Mutating a minibinder against Chloroflexota Cas2

The target was the CRISPR-associated endoribonuclease Cas2 from Chloroflexota.

Target sequence: MLWIVSYDIPNDKRRRKVAKVMEGFGRRAQYSVFECDLTLAKMAQLTKSLKRLINNEEDDVRFYPLNKADVQRVRLLGKAQLNRAKGWYMV

Starting binder sequence: SKEDFLTFLFAAFIDFLLAVDDDKAAEEFARLAAKLEELVRKKEFTKKDKEEMEEIAKEFEELLKEFDLSPEEKEILRELIREIRKYIKSQ

Predicted starting complex, target first:
């Protein structure tokens, strides 16, 4: 299942660690936004890693599910283009 | 639908893993949820699969009894059990 995972993490060190974790689970769409094709097993691994890294009082992580119909409705402007033809959106 | 159920399952899974402090409860939830995902993703859903899904629902009920869960964690499990049984009836 495809998920958009976005985060807002003020602390630079924690943010870099979170970004490195996210690279193991998905493709970076923007600086703090990842497109992740996840099974429940991978979601468990991701959630466990994030829970250990984030500060619950300062950090914000958001998970947005995209079904196949939602993927077809995504619109892109600017440099972000064409990953829709191949890659994550096609699986 | 299969896709709606899987979206619900992933959301319930994230909510439970974020709420729970007990690592063993998290591991049991993850194990049962992964088995459930595998069953629901099968192309052909047999009577044996329905029976196995009902057994998984009963195992989630045992989690409610086995672990000292918060009211939030209990409600996540109760809602999941309801949705599992609703899904079985719809098949």
């Amino acid at each position: 299942m495809l998920w958009i995972v976005s985060y807002d993490i003020p602390n630079d060190k924690r943010r870099r660690k979170v970004a490195k974790v996210m690279e193991g689970f998905g493709r970076r769409a923007q600086y703090s936004v990842f497109e992740c094709d996840l099974t429940l097993a991978k979601m468990a691994q991701l959630t466990k890693s994030l829970k250990r890294l984030i500060n619950n009082e300062e950090d914000d992580v958001r998970f947005y599910p995209l079904n196949k119909a939602d993927v077809q409705r995504v619109r892109l402007l600017g440099k972000a283009q064409l990953n829709r033809a191949k890659g994550w959106y096609m699986v | 639908s299969k896709e709606d159920f899987l979206t619900f399952l992933f959301a319930a899974f994230i909510d439970f893993l974020l709420a729970v402090d007990d690592d063993k409860a998290a591991e049991e939830f993850a194990r049962l949820a992964a088995k459930l995902e595998e069953l629901v993703r099968k192309k052909e859903f047999t009577k044996k699969d329905k029976e196995e899904m009902e057994e998984i629902a009963k195992e989630f009920e045992e989690l409610l009894k086995e672990f000292d869960l918060s009211p939030e964690e209990k409600e996540i499990l109760r809602e999941l059990i309801r949705e599992i049984r609703k899904y079985i009836k719809s098949q």

Nothing here was measured experimentally, and every structure and effect on binding is a computational prediction.

The first trial gave the binder lysine in place of Glu3 and tyrosine in place of Phe13, and the mutant looked like a step backward in predicted binding. Both positions lay in the first helix. Glu3 had touched the target's Asn67 and hydrogen-bonded to its Lys68 backbone, while Phe13 rested against its Leu40, Met43 and Ala44. The mutant could not be placed reliably, so either the reversed charge or a hydroxyl on that nonpolar patch might have been responsible. The starting sequence remained the working design.

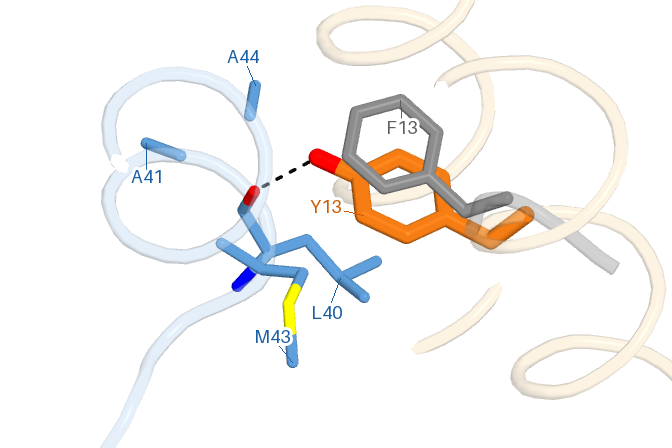
Tyrosine in place of Phe13 near the target's Leu40, Met43 and Ala44, with the old side chain gray, the new one orange and target residues blue. The close-ups each come from a single predicted structure, whose polar contacts are dashed; the discussion ignores those that don't recur across predictions.

With lysine in place of both Leu18 and Glu37, the computed verdict was strongly detrimental. Leu18 had met the target's Thr47, and Glu37, in the second helix, had lain against the target's Leu40 and hydrogen-bonded to its backbone. No dependable binding mode emerged. Lysine cannot accept a hydrogen bond as glutamate does, and at position 18 it would have brought positive charge near the target's Lys51.

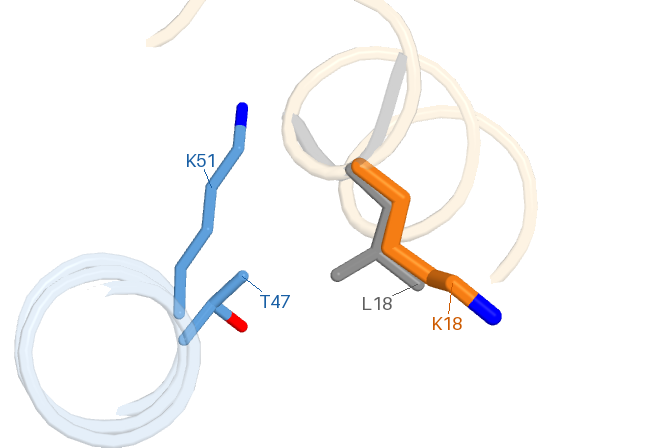
Lysine in place of Leu18, laid onto the earlier pose, with the target's Thr47 and Lys51.

Following tyrosine in place of Leu9 and arginine in place of Glu37, predicted affinity fell sharply relative to the working design. Both original residues had touched the target's Leu40, Leu9 doing so from the first helix. The variant's position was again uncertain. A second failure with a positive residue at 37 cast suspicion on that charge, although the bulky tyrosine could also have interfered.

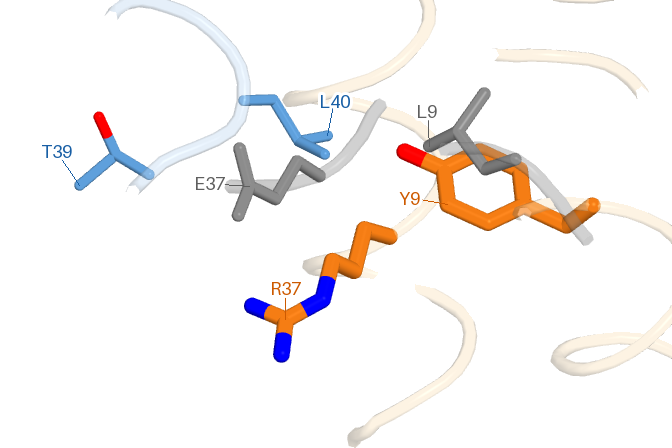
Tyrosine in place of Leu9 and arginine in place of Glu37, with the target's Thr39 and Leu40.

With leucine in place of Phe10 and isoleucine in place of Glu37, modelled binding was essentially unaffected. Phe10, in the first helix, had spread across the target's Met1, Trp3, Leu38, Thr39, Leu40 and Met43. The smaller leucine reached Met1, Trp3 and Pro65, and isoleucine kept the Leu40 contact without the hydrogen bond. The binder shifted, and its Asp23 formed a salt bridge with the target's Lys48, which may have offset the losses. Neither mutation was kept.

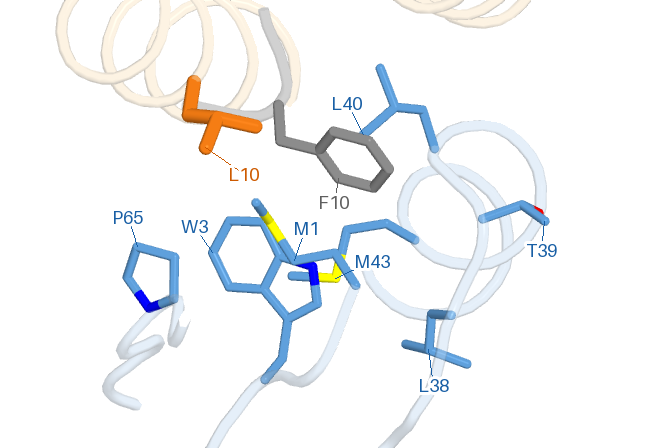
Leucine in place of Phe10 among the target's Met1, Trp3, Leu40, Met43 and Pro65.

The mutant with tyrosine in place of Phe10 and arginine in place of Glu28 looked like a wash in the predictions. Tyrosine retained most of the old ring's neighbors, missing only the target's Leu38, so there seemed to be room for a hydroxyl but no clear use for it. Position 28, in the second helix, had no lasting contact with the target in either form. The working design stayed unchanged.

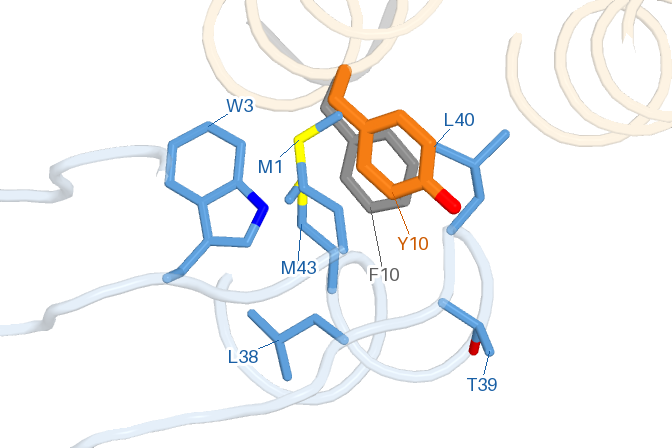
Tyrosine in place of Phe10 beside the target's Met1, Trp3, Thr39, Leu40 and Met43.

For glutamate in place of Leu18 and glycine in place of Ala34, the computed verdict was inconsequential, and neither was adopted. Glutamate gave up leucine's contact with the target's Thr47 and the backbone hydrogen bond to Lys51, which it now only grazed. Position 34, in the second helix, skimmed the target's Leu40 before and after. Leucine had apparently contributed little at 18, or perhaps a negative charge near Lys51 made up the difference.

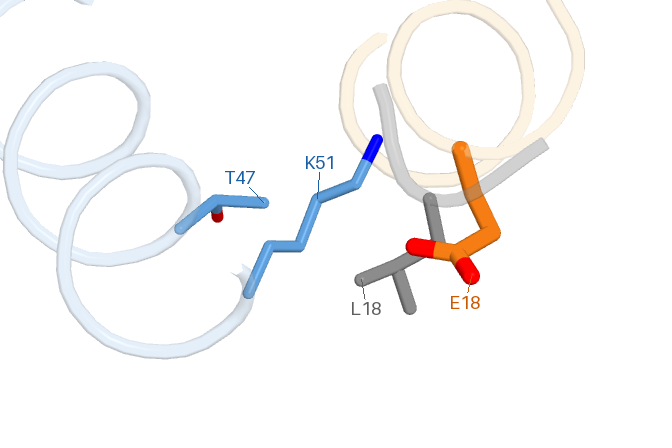
Glutamate in place of Leu18 near the target's Thr47 and Lys51.

Following valine in place of Thr7 and phenylalanine in place of Leu18, predicted affinity increased greatly. Valine, in the first helix, met the same target residues as threonine, Met1 and Pro65, but offered them a methyl group instead of a hydroxyl. Phe18 preserved the backbone hydrogen bond to the target's Lys51 and lay against Lys51, Ile54 and Asn56. A broad ring can cover both a lysine's hydrocarbon stem and a neighboring isoleucine, so both mutations plausibly improved nonpolar contact. The pair entered the working design.

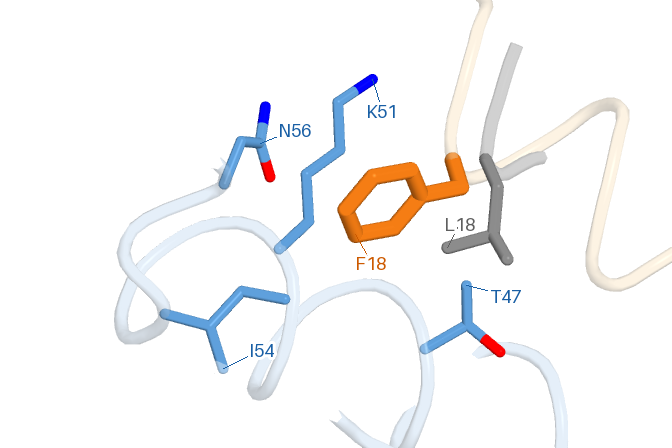
Phenylalanine in place of Leu18 with the target's Thr47, Lys51, Ile54 and Asn56.

With valine in place of Ile14 and lysine in place of Arg41, modelled binding suffered badly. Ile14 had reached from the first helix to the target's Trp3, Met43 and Phe63. Valine, one carbon shorter, lost Phe63, and the binder's Phe18 moved toward that residue and Thr47, leaving Lys51 and Ile54. Arg41, in the second helix, had merely brushed the target's Met1, and lysine made no stable contact. An underfilled hydrophobic site at 14 was therefore the likelier explanation.

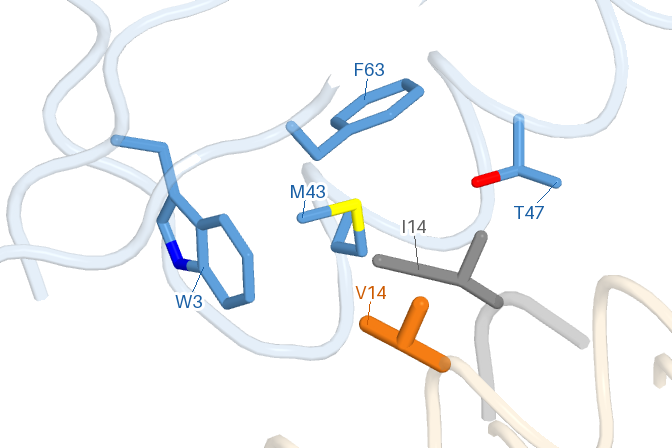
Valine in place of Ile14 with the target's Trp3, Met43, Thr47 and Phe63.

The mutant with leucine in place of both Phe18 and Val20 looked like a large step backward in predicted binding. Leu18 only skimmed the target's Lys51, losing the hydrogen bond and the contacts with Ile54 and Asn56. Position 20, in the loop after the first helix, kept its own backbone hydrogen bond to Lys51. Since Val7 was still present, the result suggested that the ring at 18 mattered, though the loop mutation prevented a clean attribution.

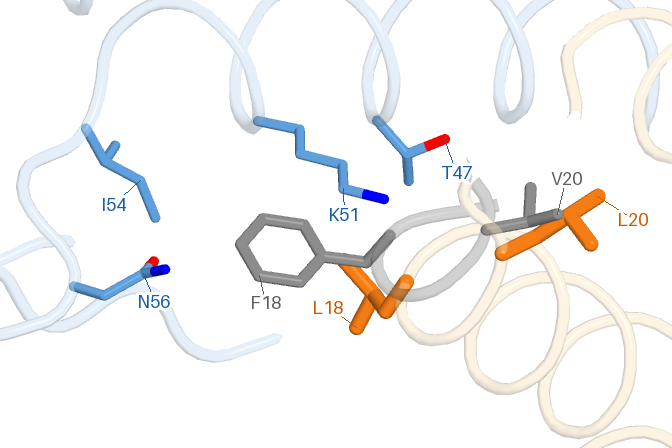
Leucine in place of Phe18 and Val20, with the target's Thr47, Lys51, Ile54 and Asn56.

For proline in place of Phe13 and isoleucine in place of Leu17, the computed verdict was heavily detrimental. Both original residues had faced the target's Ala44 from the first helix, with Phe13 also touching Leu40 and the Leu17 backbone hydrogen-bonding to Lys51. The prediction settled on no trustworthy arrangement. Proline lacks the backbone hydrogen that a helix needs, so it probably distorted the binding helix, and the trial said little about isoleucine.

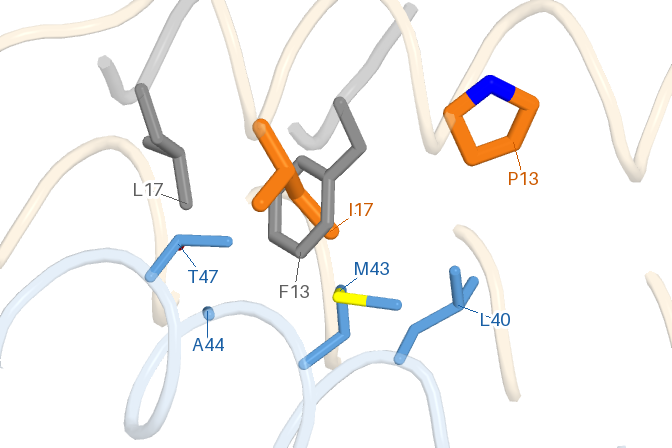
Proline in place of Phe13 and isoleucine in place of Leu17, with the target's Leu40, Met43, Ala44 and Thr47.

Following leucine in place of Phe10 and serine in place of Ala19, predicted affinity dropped steeply. Leucine held the target's Trp3 and Leu40 but let go of Met1, Thr39 and Met43, and the binder's Phe18 traded the target's Asn56 for Thr47. Position 19, at the end of the first helix, stayed at the fringe of the target's Lys51. Leucine at 10 had been tolerated earlier in a shifted pose, so its effect may have depended on context, or serine may have weakened the helix.

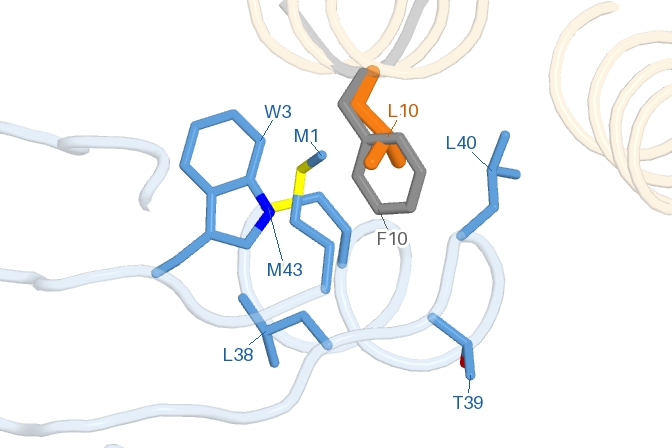
Leucine in place of Phe10 near the target's Met1, Trp3, Thr39, Leu40 and Met43.

With tyrosine in place of Phe13 and lysine in place of Ala19, modelled binding suffered greatly. Tyrosine still touched the target's Leu40 and Ala44, and position 19 still only grazed Lys51, so the contacts did not explain the drop. A poorly accommodated hydroxyl or repulsion between the lysines was possible. Both variants carrying Tyr13 had now lost ground, each with a different companion.

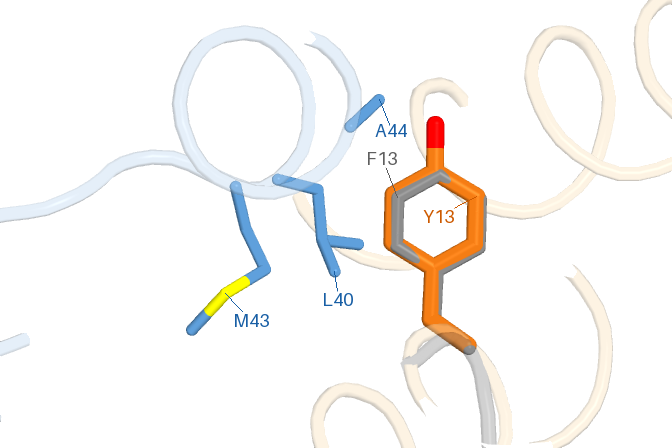
Tyrosine in place of Phe13 beside the target's Leu40, Met43 and Ala44.

The mutant with threonine in place of Phe10 and valine in place of Phe13 looked like an improvement in predicted binding. Thr10 touched just the target's Trp3 and Met43, while Val13 kept Leu40 and Ala44. The binder's Ala33, in the second helix, gained contact with the target's Leu40, although Ile14 lost Trp3. Removing the two rings together may have let the helices settle more comfortably against the target, even with less contact at position 10. Both mutations were carried forward.

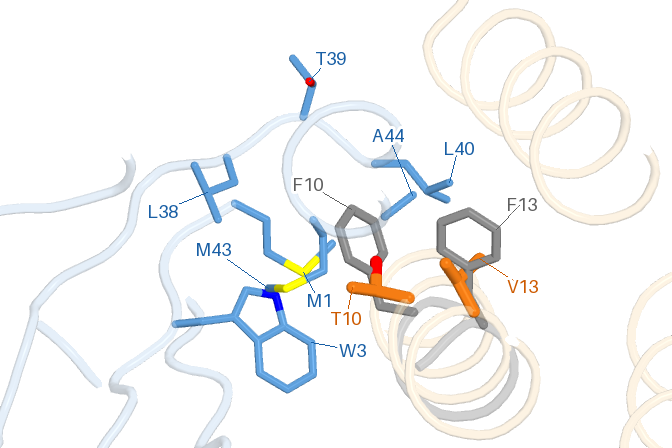
Threonine in place of Phe10 and valine in place of Phe13, with the target's Trp3, Leu40, Met43 and Ala44.

For phenylalanine in place of Leu9 and glutamine in place of Asp21, the computed verdict was detrimental. The ring touched the target's Leu40 as leucine had, but the binder's Ala33 lost that contact, and Glu37 gained one with the target's Thr39. In the loop, Asp21 had been at the edge of the target's Lys51, whereas glutamine made no persistent contact. Crowding around Leu40 or the loss of a negative charge near Lys51 could each have contributed.

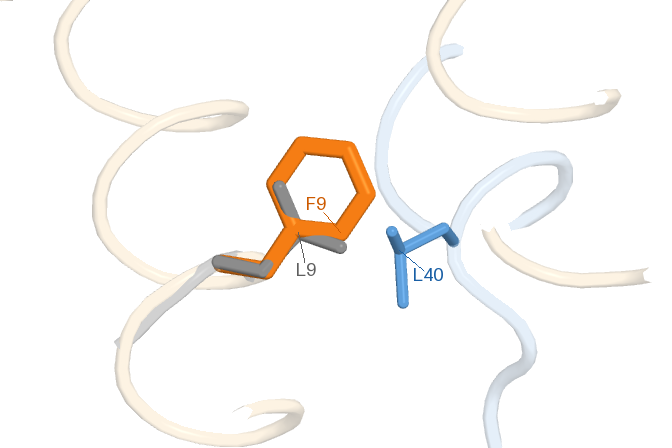
Phenylalanine in place of Leu9 next to the target's Leu40.

Following isoleucine in place of Leu17 and of Phe45, predicted affinity increased. Ile17 kept the contact with the target's Ala44 and the backbone hydrogen bond to Lys51, and added Thr47 and Lys48. Its branch close to the backbone seemed to suit this stretch of the target's helix. Position 45, in a loop, stayed clear of the target, so Ile17 was the more obvious contributor, though an indirect effect remained possible. Both joined the working design.

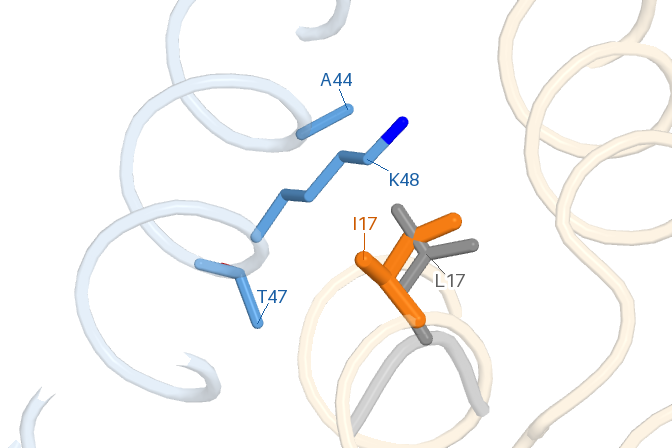
Isoleucine in place of Leu17 with the target's Ala44, Thr47 and Lys48.

With phenylalanine in place of Val13 and valine in place of Glu37, modelled binding suffered severely. Val13 had sat against the target's Leu40 and Ala44, and Glu37 had touched Thr39 and Leu40 while hydrogen-bonding to the Leu40 backbone. The variant could not be docked with any certainty. Valine could not supply that bond, and the restored ring may no longer have fitted. Earlier designs had tolerated Phe13 or a nonpolar residue at 37, so the combination or its surroundings probably mattered.

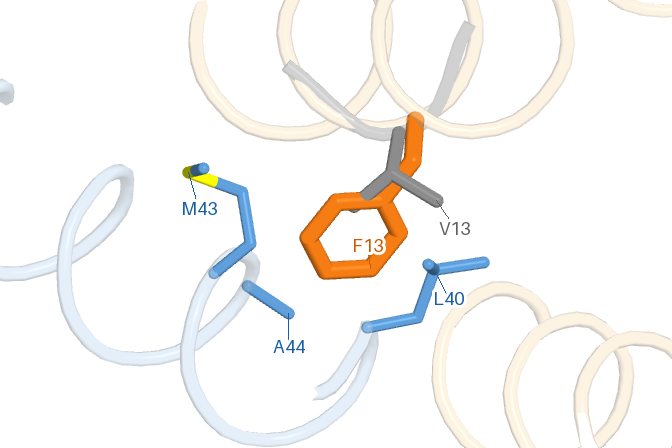
Phenylalanine in place of Val13, laid onto the earlier pose, with the target's Leu40, Met43 and Ala44.

The mutant with methionine in place of Leu9 and tyrosine in place of Arg41 looked like a wash in the predictions and was not kept. Flexible, nonpolar methionine preserved the contact with the target's Leu40, and tyrosine, like arginine, only brushed Met1. The binder's Val13 gained the target's Met43 and Ala33 regained Leu40, while Glu3 lost Met1, with no evident net benefit.

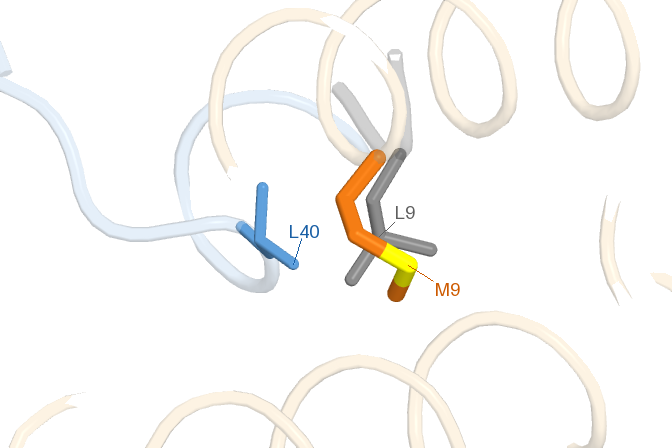
Methionine in place of Leu9 next to the target's Leu40.

For glutamate in place of Asp23 and glutamine in place of Glu37, the computed verdict was detrimental. Position 23, in the second helix, had no sustained contact with the target either way. Gln37 still touched the target's Leu40 but lost Thr39 and the backbone hydrogen bond. Those residues lie where a target helix begins, and exposed backbone amides at such sites often favor a negative partner. That could explain a preference for glutamate in this pose, as the neutral result with isoleucine had come with a shifted one.

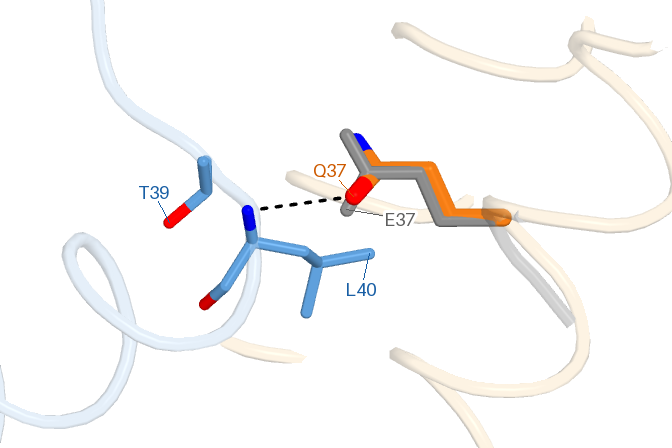
Glutamine in place of Glu37 with the target's Thr39 and Leu40.

Following glutamate in place of both Asp21 and Ala33, predicted affinity decreased sharply. Asp21 had only skirted the target's Lys51, and Ala33 its Leu40. No reliable complex was obtained, leaving the cause open. Replacing a small methyl group with a long, charged side chain beside Leu40 was the more drastic mutation, but lengthening residue 21 might also have disturbed the loop.

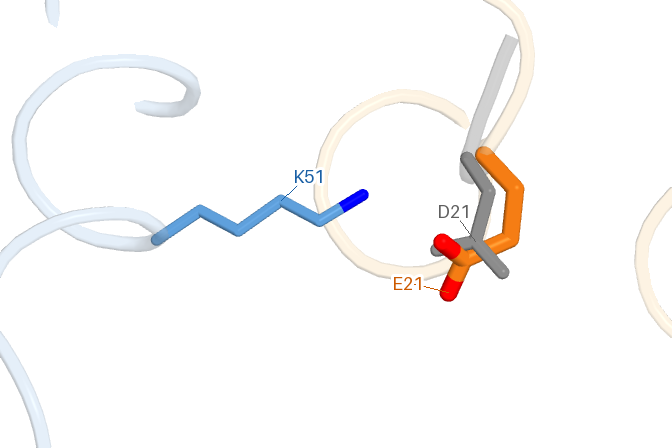
Glutamate in place of Asp21, laid onto the earlier pose, near the target's Lys51.

The best design overall was the working design that carried Val7, Thr10, Val13, Ile17, Phe18 and Ile45. It was predicted to bind far better than the start, and its interface was modelled with confidence.

Final binder sequence: SKEDFLVFLTAAVIDFIFAVDDDKAAEEFARLAAKLEELVRKKEITKKDKEEMEEIAKEFEELLKEFDLSPEEKEILRELIREIRKYIKSQ

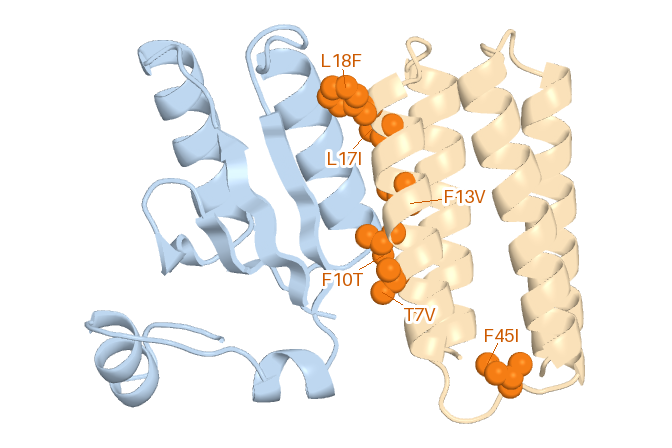
The final complex, with the target pale blue, the binder pale orange and side chains that differ from the start shown as orange spheres.

The predictions favored a binder whose first helix presented a mostly nonpolar face of compact side chains. That meant valine at 7 against the target's Met1, Trp3 and Pro65, threonine at 10 paired with valine at 13 across Trp3, Leu40, Met43 and Ala44, and leucine or methionine at 9 beside Leu40. Isoleucine was favored at 14 to reach the target's Phe63, and at 17 along Ala44, Thr47 and Lys48. An aromatic ring was favored at 18, against Thr47, Lys51 and Ile54. Backbone hydrogen bonds from binder positions 17, 18 and 20 held the target's Lys51, and Glu37 bonded to the target's Leu40 backbone.

The predictions argued against positive charge at 37 or near the target's Lys51, aromatic rings at 9, tyrosine or proline at 13, a shorter side chain at 14 and a large charged one at 33. Because every trial combined two mutations, these preferences remained inferences about the individual positions.